# Nanobody mutations against a SnoaL-like polyketide cyclase

An arginine stands out on one strand of the target, a SnoaL-like polyketide cyclase from Terriglobus. It is the only side chain at the site expected to carry a full charge, in a patch otherwise made of small polar residues, loops and a partly hydrophobic stretch of helix. The binder is a nanobody (VHH) of 112 residues. All structures and outcomes here are computed, judged from the interface of a predicted complex, and none is measured.

Target sequence: MAQDLRTFTHRWFDDVWNDYKEASLDEMLSRDVVCYDFPDVGKTVGFDDFKKTVEHFHANFSNIHVVVDDVIVEGNRVASRWHVSMTHTGEGLGFSPTGRTIAFNGISWVEIQDGKIMKGWNGFDLTHPISTLKALSTAIAQTH

Starting nanobody: EVQLVESGGGLVQAGGSLRLSCVASGITLGNNPMAWYRQPPGNERDWVATINGNKKYYADSVKGRFTVSRDNAKNTLYLQMNSLEPEDTATYYCWDDTNEIWGQGTLVTVSS

The two are predicted to dock like this:
Amino acid sequence: MAQDLRTFTHRWFDDVWNDYKEASLDEMLSRDVVCYDFPDVGKTVGFDDFKKTVEHFHANFSNIHVVVDDVIVEGNRVASRWHVSMTHTGEGLGFSPTGRTIAFNGISWVEIQDGKIMKGWNGFDLTHPISTLKALSTAIAQTH
Amino acid sequence: EVQLVESGGGLVQAGGSLRLSCVASGITLGNNPMAWYRQPPGNERDWVATINGNKKYYADSVKGRFTVSRDNAKNTLYLQMNSLEPEDTATYYCWDDTNEIWGQGTLVTVSS
Repeated sequence: MAQDLRTFTHRWFDDVWNDYKEASLDEMLSRDVVCYDFPDVGKTVGFDDFKKTVEHFHANFSNIHVVVDDVIVEGNRVASRWHVSMTHTGEGLGFSPTGRTIAFNGISWVEIQDGKIMKGWNGFDLTHPISTLKALSTAIAQTH
Repeated sequence: EVQLVESGGGLVQAGGSLRLSCVASGITLGNNPMAWYRQPPGNERDWVATINGNKKYYADSVKGRFTVSRDNAKNTLYLQMNSLEPEDTATYYCWDDTNEIWGQGTLVTVSS
């Protein structure tokens, strides 16, 4: 029973981040998942914690578009390199929406058990992209 | 000199419609990210809508009622405002997100 974890990885980003299909989240993510090093959240423990993080991104950013640039598979472990763009349209970042699009790169590392993601680590910088949005929002609010 | 000049504002009854125009000179709008902002009397300037290439984005308060568009042949950005409410009363500003340039604003007053 060989699994095409490259196909799984592309589908994960498409169904969870690009289109947000709740049924795919239920199918692909373990109830006991632990995700480390998610920016601004840190560690998420369990399915519901991770789901809240995904929903936060979709509530505050429109047109999230992840492109998977490379996938490396070793046994049940997958590393993916990707880039993303998304547009700041939501109110939930602590400052007014700007309509500005941000883009950045990232790496995800996951362990998959029984066809579901059980552990994950993410490496990307969200601090700088968000600070540019906040700076713009603040500058515009102070314009007369 | 580079300028953005808004027009089309005025007094309108609640439920009415207006179309705002923003004509650019000294630059070509092209596919630049362009936005409409509004400043209600005595308040901060708030984001209303953005057009980026052919993608359009709207603040929650105006979704379904306002439409942003552009006509590159006329070097003009538009905001079609339908189902206007008194809360839409503001000075509306055109913003070139690439060059970070404002227009002078056009006043919209929505009476109840």

Numbering runs sequentially along each chain and follows no antibody scheme. In the starting model, the nanobody's CDR3 residues D97 and E100 form salt bridges with that arginine, target R100. From CDR2, Y57 lies against target S62, N63, T87 and T89, and T50 touches target G99. The framework covers target T89, P97 to G99, and the region from I140 to T143.

Each step makes one mutation in the current lead, the best design so far, and is compared with it.

## Step 1: D97G

D97G, in CDR3, is predicted to be very harmful. The aspartate pairs its negative charge with target R100, whereas glycine has no side chain and gives the backbone more freedom. The variant has no reliable modelled pose, so its contacts cannot be read, but the missing salt bridge is a likely cause.

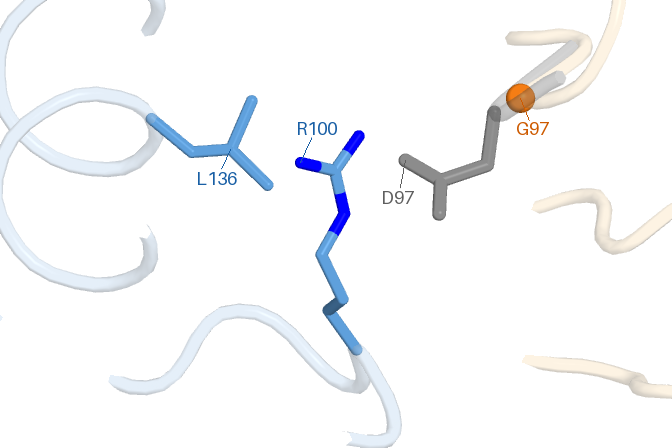
D97G overlaid on the earlier design's pose near target R100 and L136, with the old side chain in gray, the new residue in orange and target residues in blue. Here and below, any dashes link polar atoms that lie close in one sampled model; the text goes by what most predictions agree on, which may be fewer bonds.

## Step 2: Y57Q

In CDR2, Y57Q is predicted to do substantial harm. Tyrosine rests against target S62, N63, T87 and T89 and hydrogen bonds to N63 and T87. Glutamine can also form hydrogen bonds, but it lacks the broad, rigid ring, and the complex is no longer modelled with confidence.

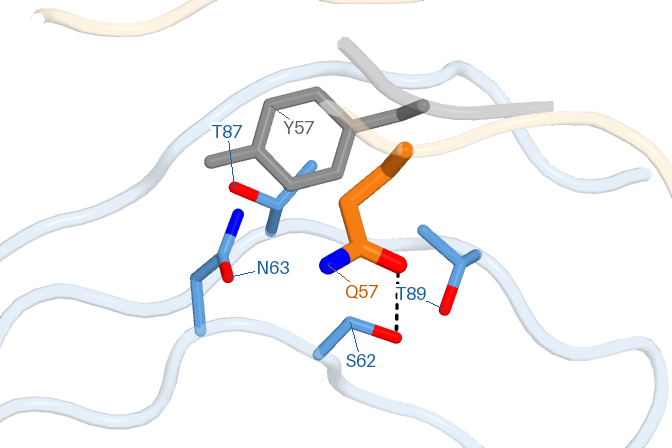
Y57Q beside target S62, N63, T87 and T89.

## Step 3: Y57H

Y57H is predicted to be strongly harmful as well. Histidine keeps a flat ring and polar atoms, yet no dependable pose emerges. Its smaller ring may be unable to cover the same target surface while reaching tyrosine's hydrogen-bond partners.

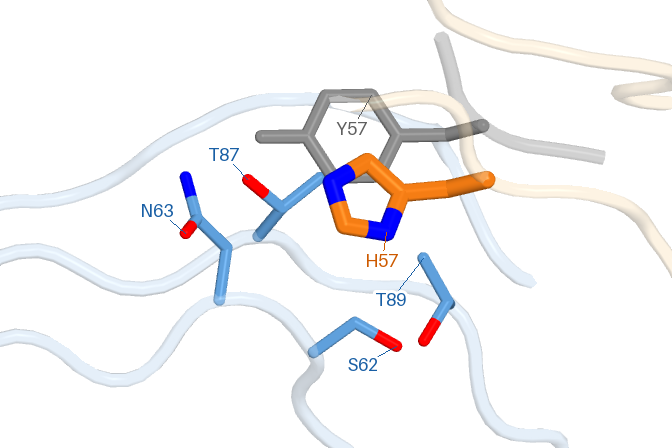
Y57H with target S62, N63, T87 and T89.

## Step 4: Y57E

The prediction for Y57E is a large loss. Glutamate replaces the ring with a flexible, charged side chain, and the nanobody's placement becomes uncertain. The target residues around the tyrosine are polar but neutral, so they probably offer little compensation for taking a carboxylate out of water.

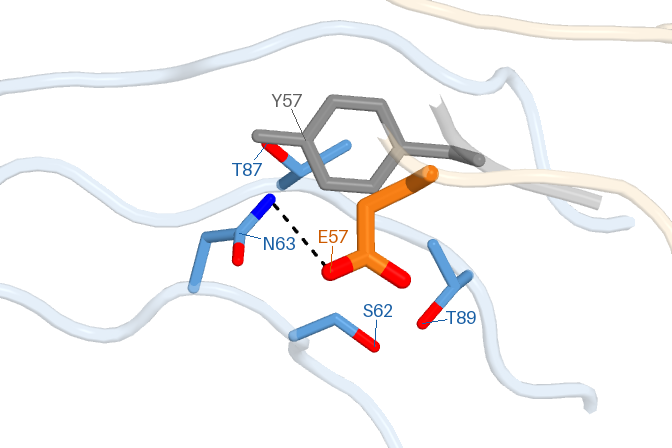
Y57E near target S62, N63, T87 and T89.

## Step 5: K56A

K56A is predicted to be helpful, and the variant becomes the current lead. Neither lysine nor alanine at this CDR2 position makes steady contact with the target. The neighboring Y57 loses its hydrogen bond to target T87, while keeping its packing and its bond to target N63. These contacts do not explain the gain, though they suggest that the T87 bond is dispensable.

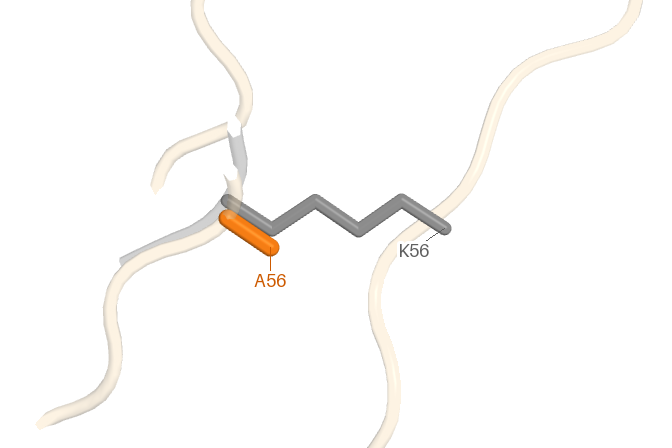
K56A, with no target residue close enough to be drawn.

## Step 6: D97T

Made on the K56A lead, D97T is predicted to be severely harmful. In this lead, D97 holds target R100 through a backbone hydrogen bond as well as the salt bridge. Threonine offers a hydroxyl but no charge, and it yields no trustworthy pose. A neutral polar group appears to be a poor substitute for the carboxylate.

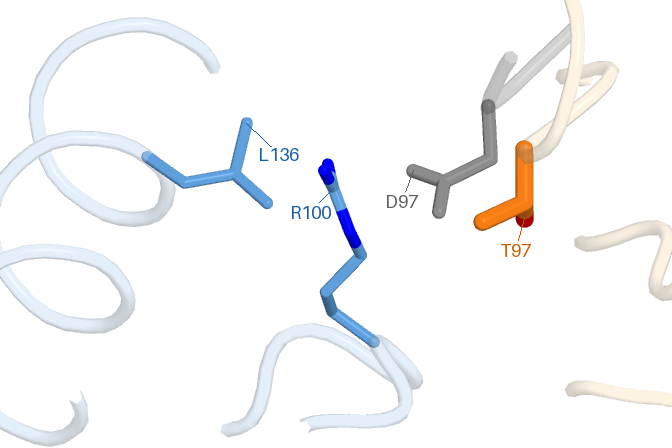
D97T near target R100 and L136.

## Step 7: Y57W

Y57W comes out as very harmful in the prediction. Tryptophan supplies a larger aromatic surface where tyrosine packs and bonds to target N63, but the model settles on no convincing arrangement. Together with histidine, this suggests that aromatic character is insufficient, and that ring shape and the position of the polar group matter.

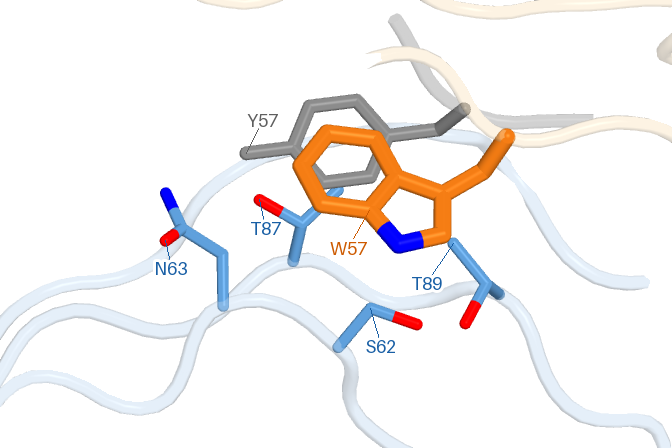
Y57W alongside target S62, N63, T87 and T89.

## Step 8: Y57N

Y57N is predicted to harm the design greatly. This variant does retain a pose: asparagine hydrogen bonds to target N63 and packs against T87 and T89, but gives up tyrosine's packing on S62 and N63.

Elsewhere, the nanobody's T50 gains a hydrogen bond to the backbone of target G99, its E44 leaves target A141, and its E100 loses the salt bridge to target R100. Keeping the N63 bond is evidently not enough. The shorter side chain may let the whole nanobody shift.

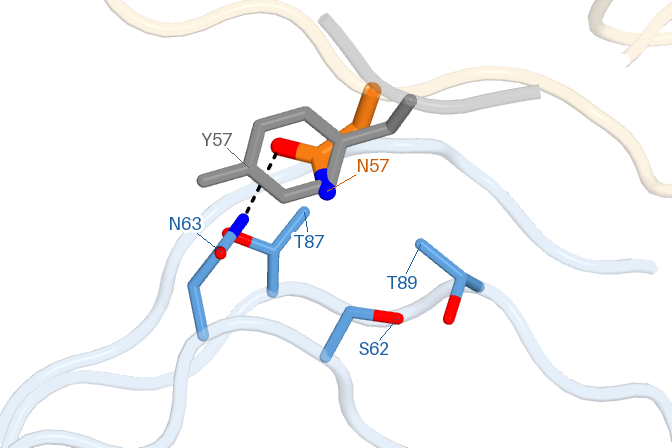
Y57N with target S62, N63, T87 and T89.

## Step 9: N54D

N54D is predicted to be harmless, with no clear benefit either. This CDR2 position has no steady target contact as asparagine or as aspartate, which may be why the added charge makes little difference. The mutation is not carried forward, and the K56A design remains the current lead.

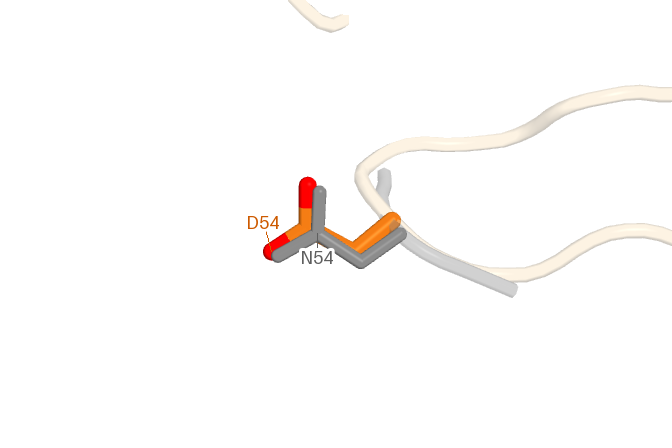
N54D, with no target residue within drawing range.

## Step 10: K55N

One position along, K55N is predicted to be highly harmful. In the current lead, the lysine packs against target N63, which Y57 also touches. With asparagine, the docking becomes unreliable. Lysine's long chain plausibly provides reach that asparagine lacks, although this mutation cannot separate length from charge.

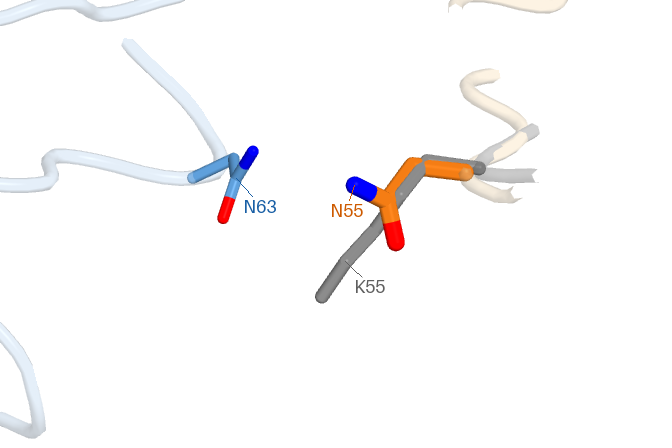
K55N next to target N63.

## Step 11: N52A

Heavy harm is predicted for N52A, also in CDR2. The asparagine hydrogen bonds to target T101, the strand residue next to R100. Alanine's methyl group cannot make that bond, and no well-defined pose remains. The amide probably helps position CDR2 against the strand.

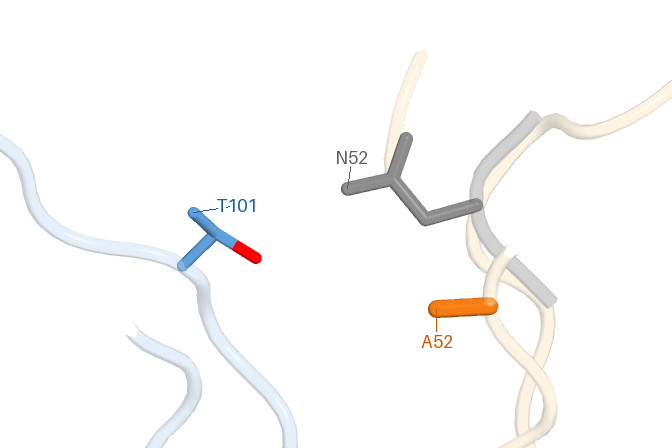
N52A next to target T101.

## Step 12: D97S

D97S is predicted to be very harmful. Serine is small, polar and unbranched, yet like threonine it leaves the complex without a credible pose. Threonine's branching is therefore unlikely to be the whole problem, and the lost charge opposite target R100 is the simpler explanation.

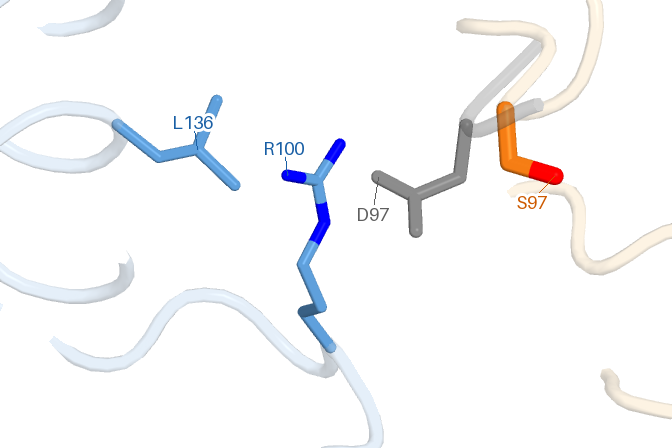
D97S overlaid on the earlier design's pose, with target R100 and L136.

## Step 13: N99R

N99R, in CDR3, is predicted to be helpful. The variant, which also carries K56A, becomes the current lead. Neither the asparagine nor the arginine touches the target steadily, so no direct contact accounts for the improvement. An effect on the loop that presents the nanobody's D97 and E100 is possible but unproven.

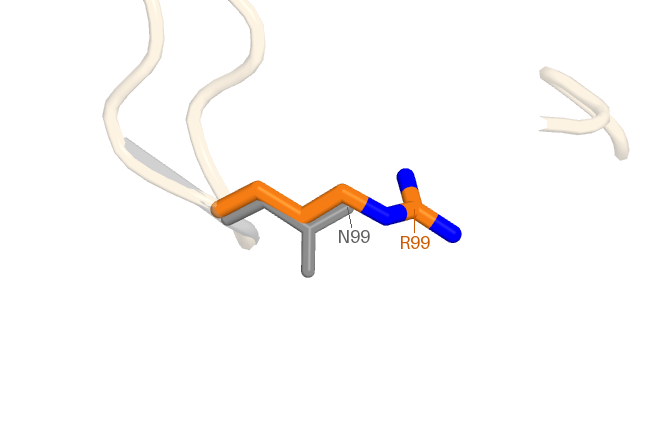
N99R, with no target residue near enough to be shown.

## Step 14: Y57L

On the lead with K56A and N99R, Y57L is predicted to be harmful, though by a smaller margin than the earlier replacements of this tyrosine. Leucine preserves packing against target S62, N63, T87 and T89, but cannot hydrogen bond to N63. The nanobody's D97 gains packing on target R100, while its T50 loses touch with target G99 and its K55 with target N63.

Leucine keeps the coverage without the bond, asparagine keeps the bond with less coverage, and both fall short. Tyrosine seems to suit this patch because it supplies both, although these variants come from different leads.

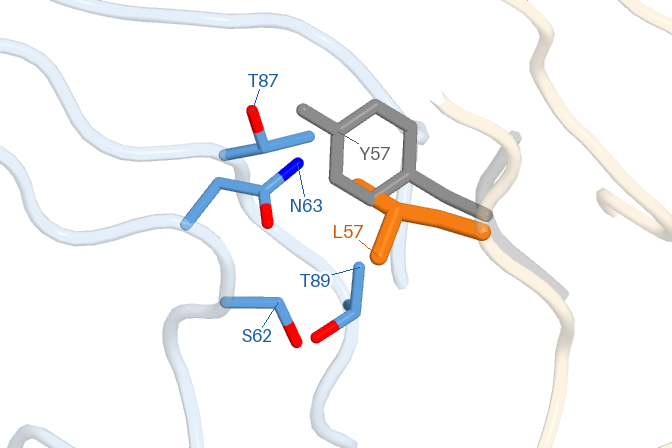
Y57L beside target S62, N63, T87 and T89.

## Step 15: T50D

For T50D, in CDR2, the predicted harm is large. Threonine sits against target G99, where the absence of a side chain leaves the backbone exposed. Aspartate gives no secure pose, even with target R100 nearby. A charge is probably hard to accommodate in this close contact, and threonine's methyl group is lost too.

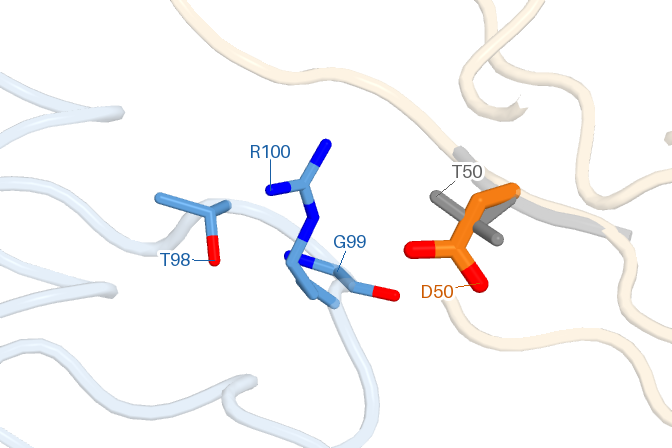
T50D overlaid on the earlier design's pose, near target T98, G99 and R100.

## Step 16: D97P

D97P is predicted to be deeply harmful, and it is not kept. Proline removes the carboxylate that pairs with target R100, restricts the loop and has no backbone NH to donate. The pose is again unresolved. Since glycine, threonine and serine fare similarly, the shared loss of charge is a more economical explanation than proline's rigidity.

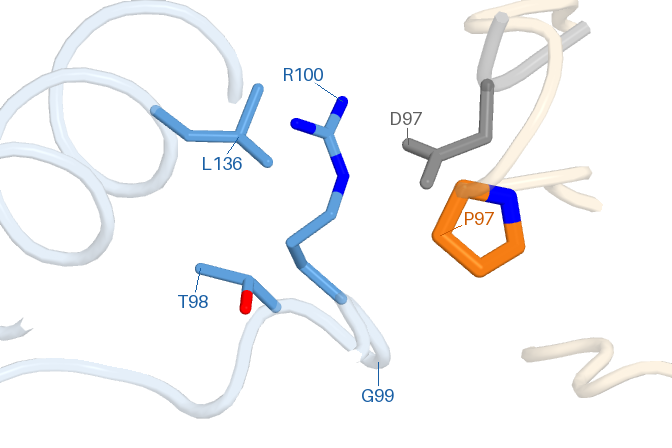
D97P with target T98, G99, R100 and L136.

## The resulting design

The best design carries K56A and N99R. It is predicted to be far better than the start, and its interface is modelled with confidence.

Final nanobody: EVQLVESGGGLVQAGGSLRLSCVASGITLGNNPMAWYRQPPGNERDWVATINGNKAYYADSVKGRFTVSRDNAKNTLYLQMNSLEPEDTATYYCWDDTREIWGQGTLVTVSS

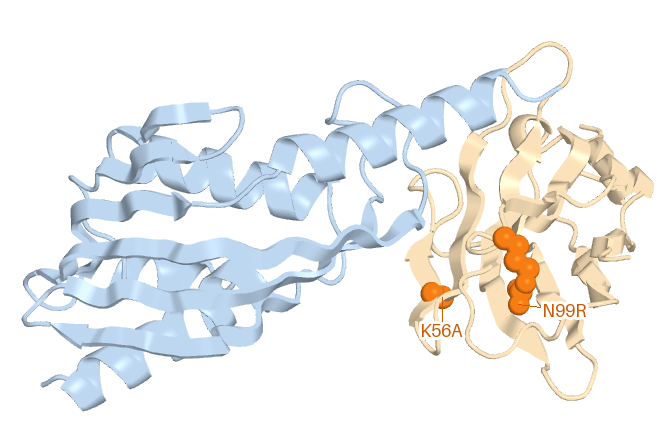
The whole final complex, with the target in pale blue, the nanobody in pale orange and the side chains that differ from the start as orange spheres.

## What this target wants from a binder

The predictions favor acidic side chains facing target R100. The nanobody's D97 and E100 both pair with it, and every neutral replacement tried at 97 is very harmful even with E100 present.

At target S62, N63, T87 and T89, they favor tyrosine at nanobody position 57, combining broad packing with a hydrogen bond to N63. Around it, they favor the long K55 against target N63, the amide of N52 at target T101, and the small, neutral T50 over target G99.

The framework supplies much of the remaining modelled contact. Its W47 covers target T89 and P97 to G99, Y37 bonds to the backbone of target T98, and E44 touches target A141. Target I140 is surrounded by the nanobody's Y37, R45, W102 and, from CDR3, W95. Large side chains appear to suit this hydrophobic spot, but none of these positions is tested by mutation.

The changes to avoid, by these predictions, are removing the charge at 97, swapping the tyrosine at 57, shortening K55 to asparagine, stripping the amide from N52 and placing an acid at 50. The favored gains, alanine at 56 and arginine at 99, lie beside contacting residues without steadily touching the target themselves, so such neighboring positions are worth exploring while the direct contacts stay intact.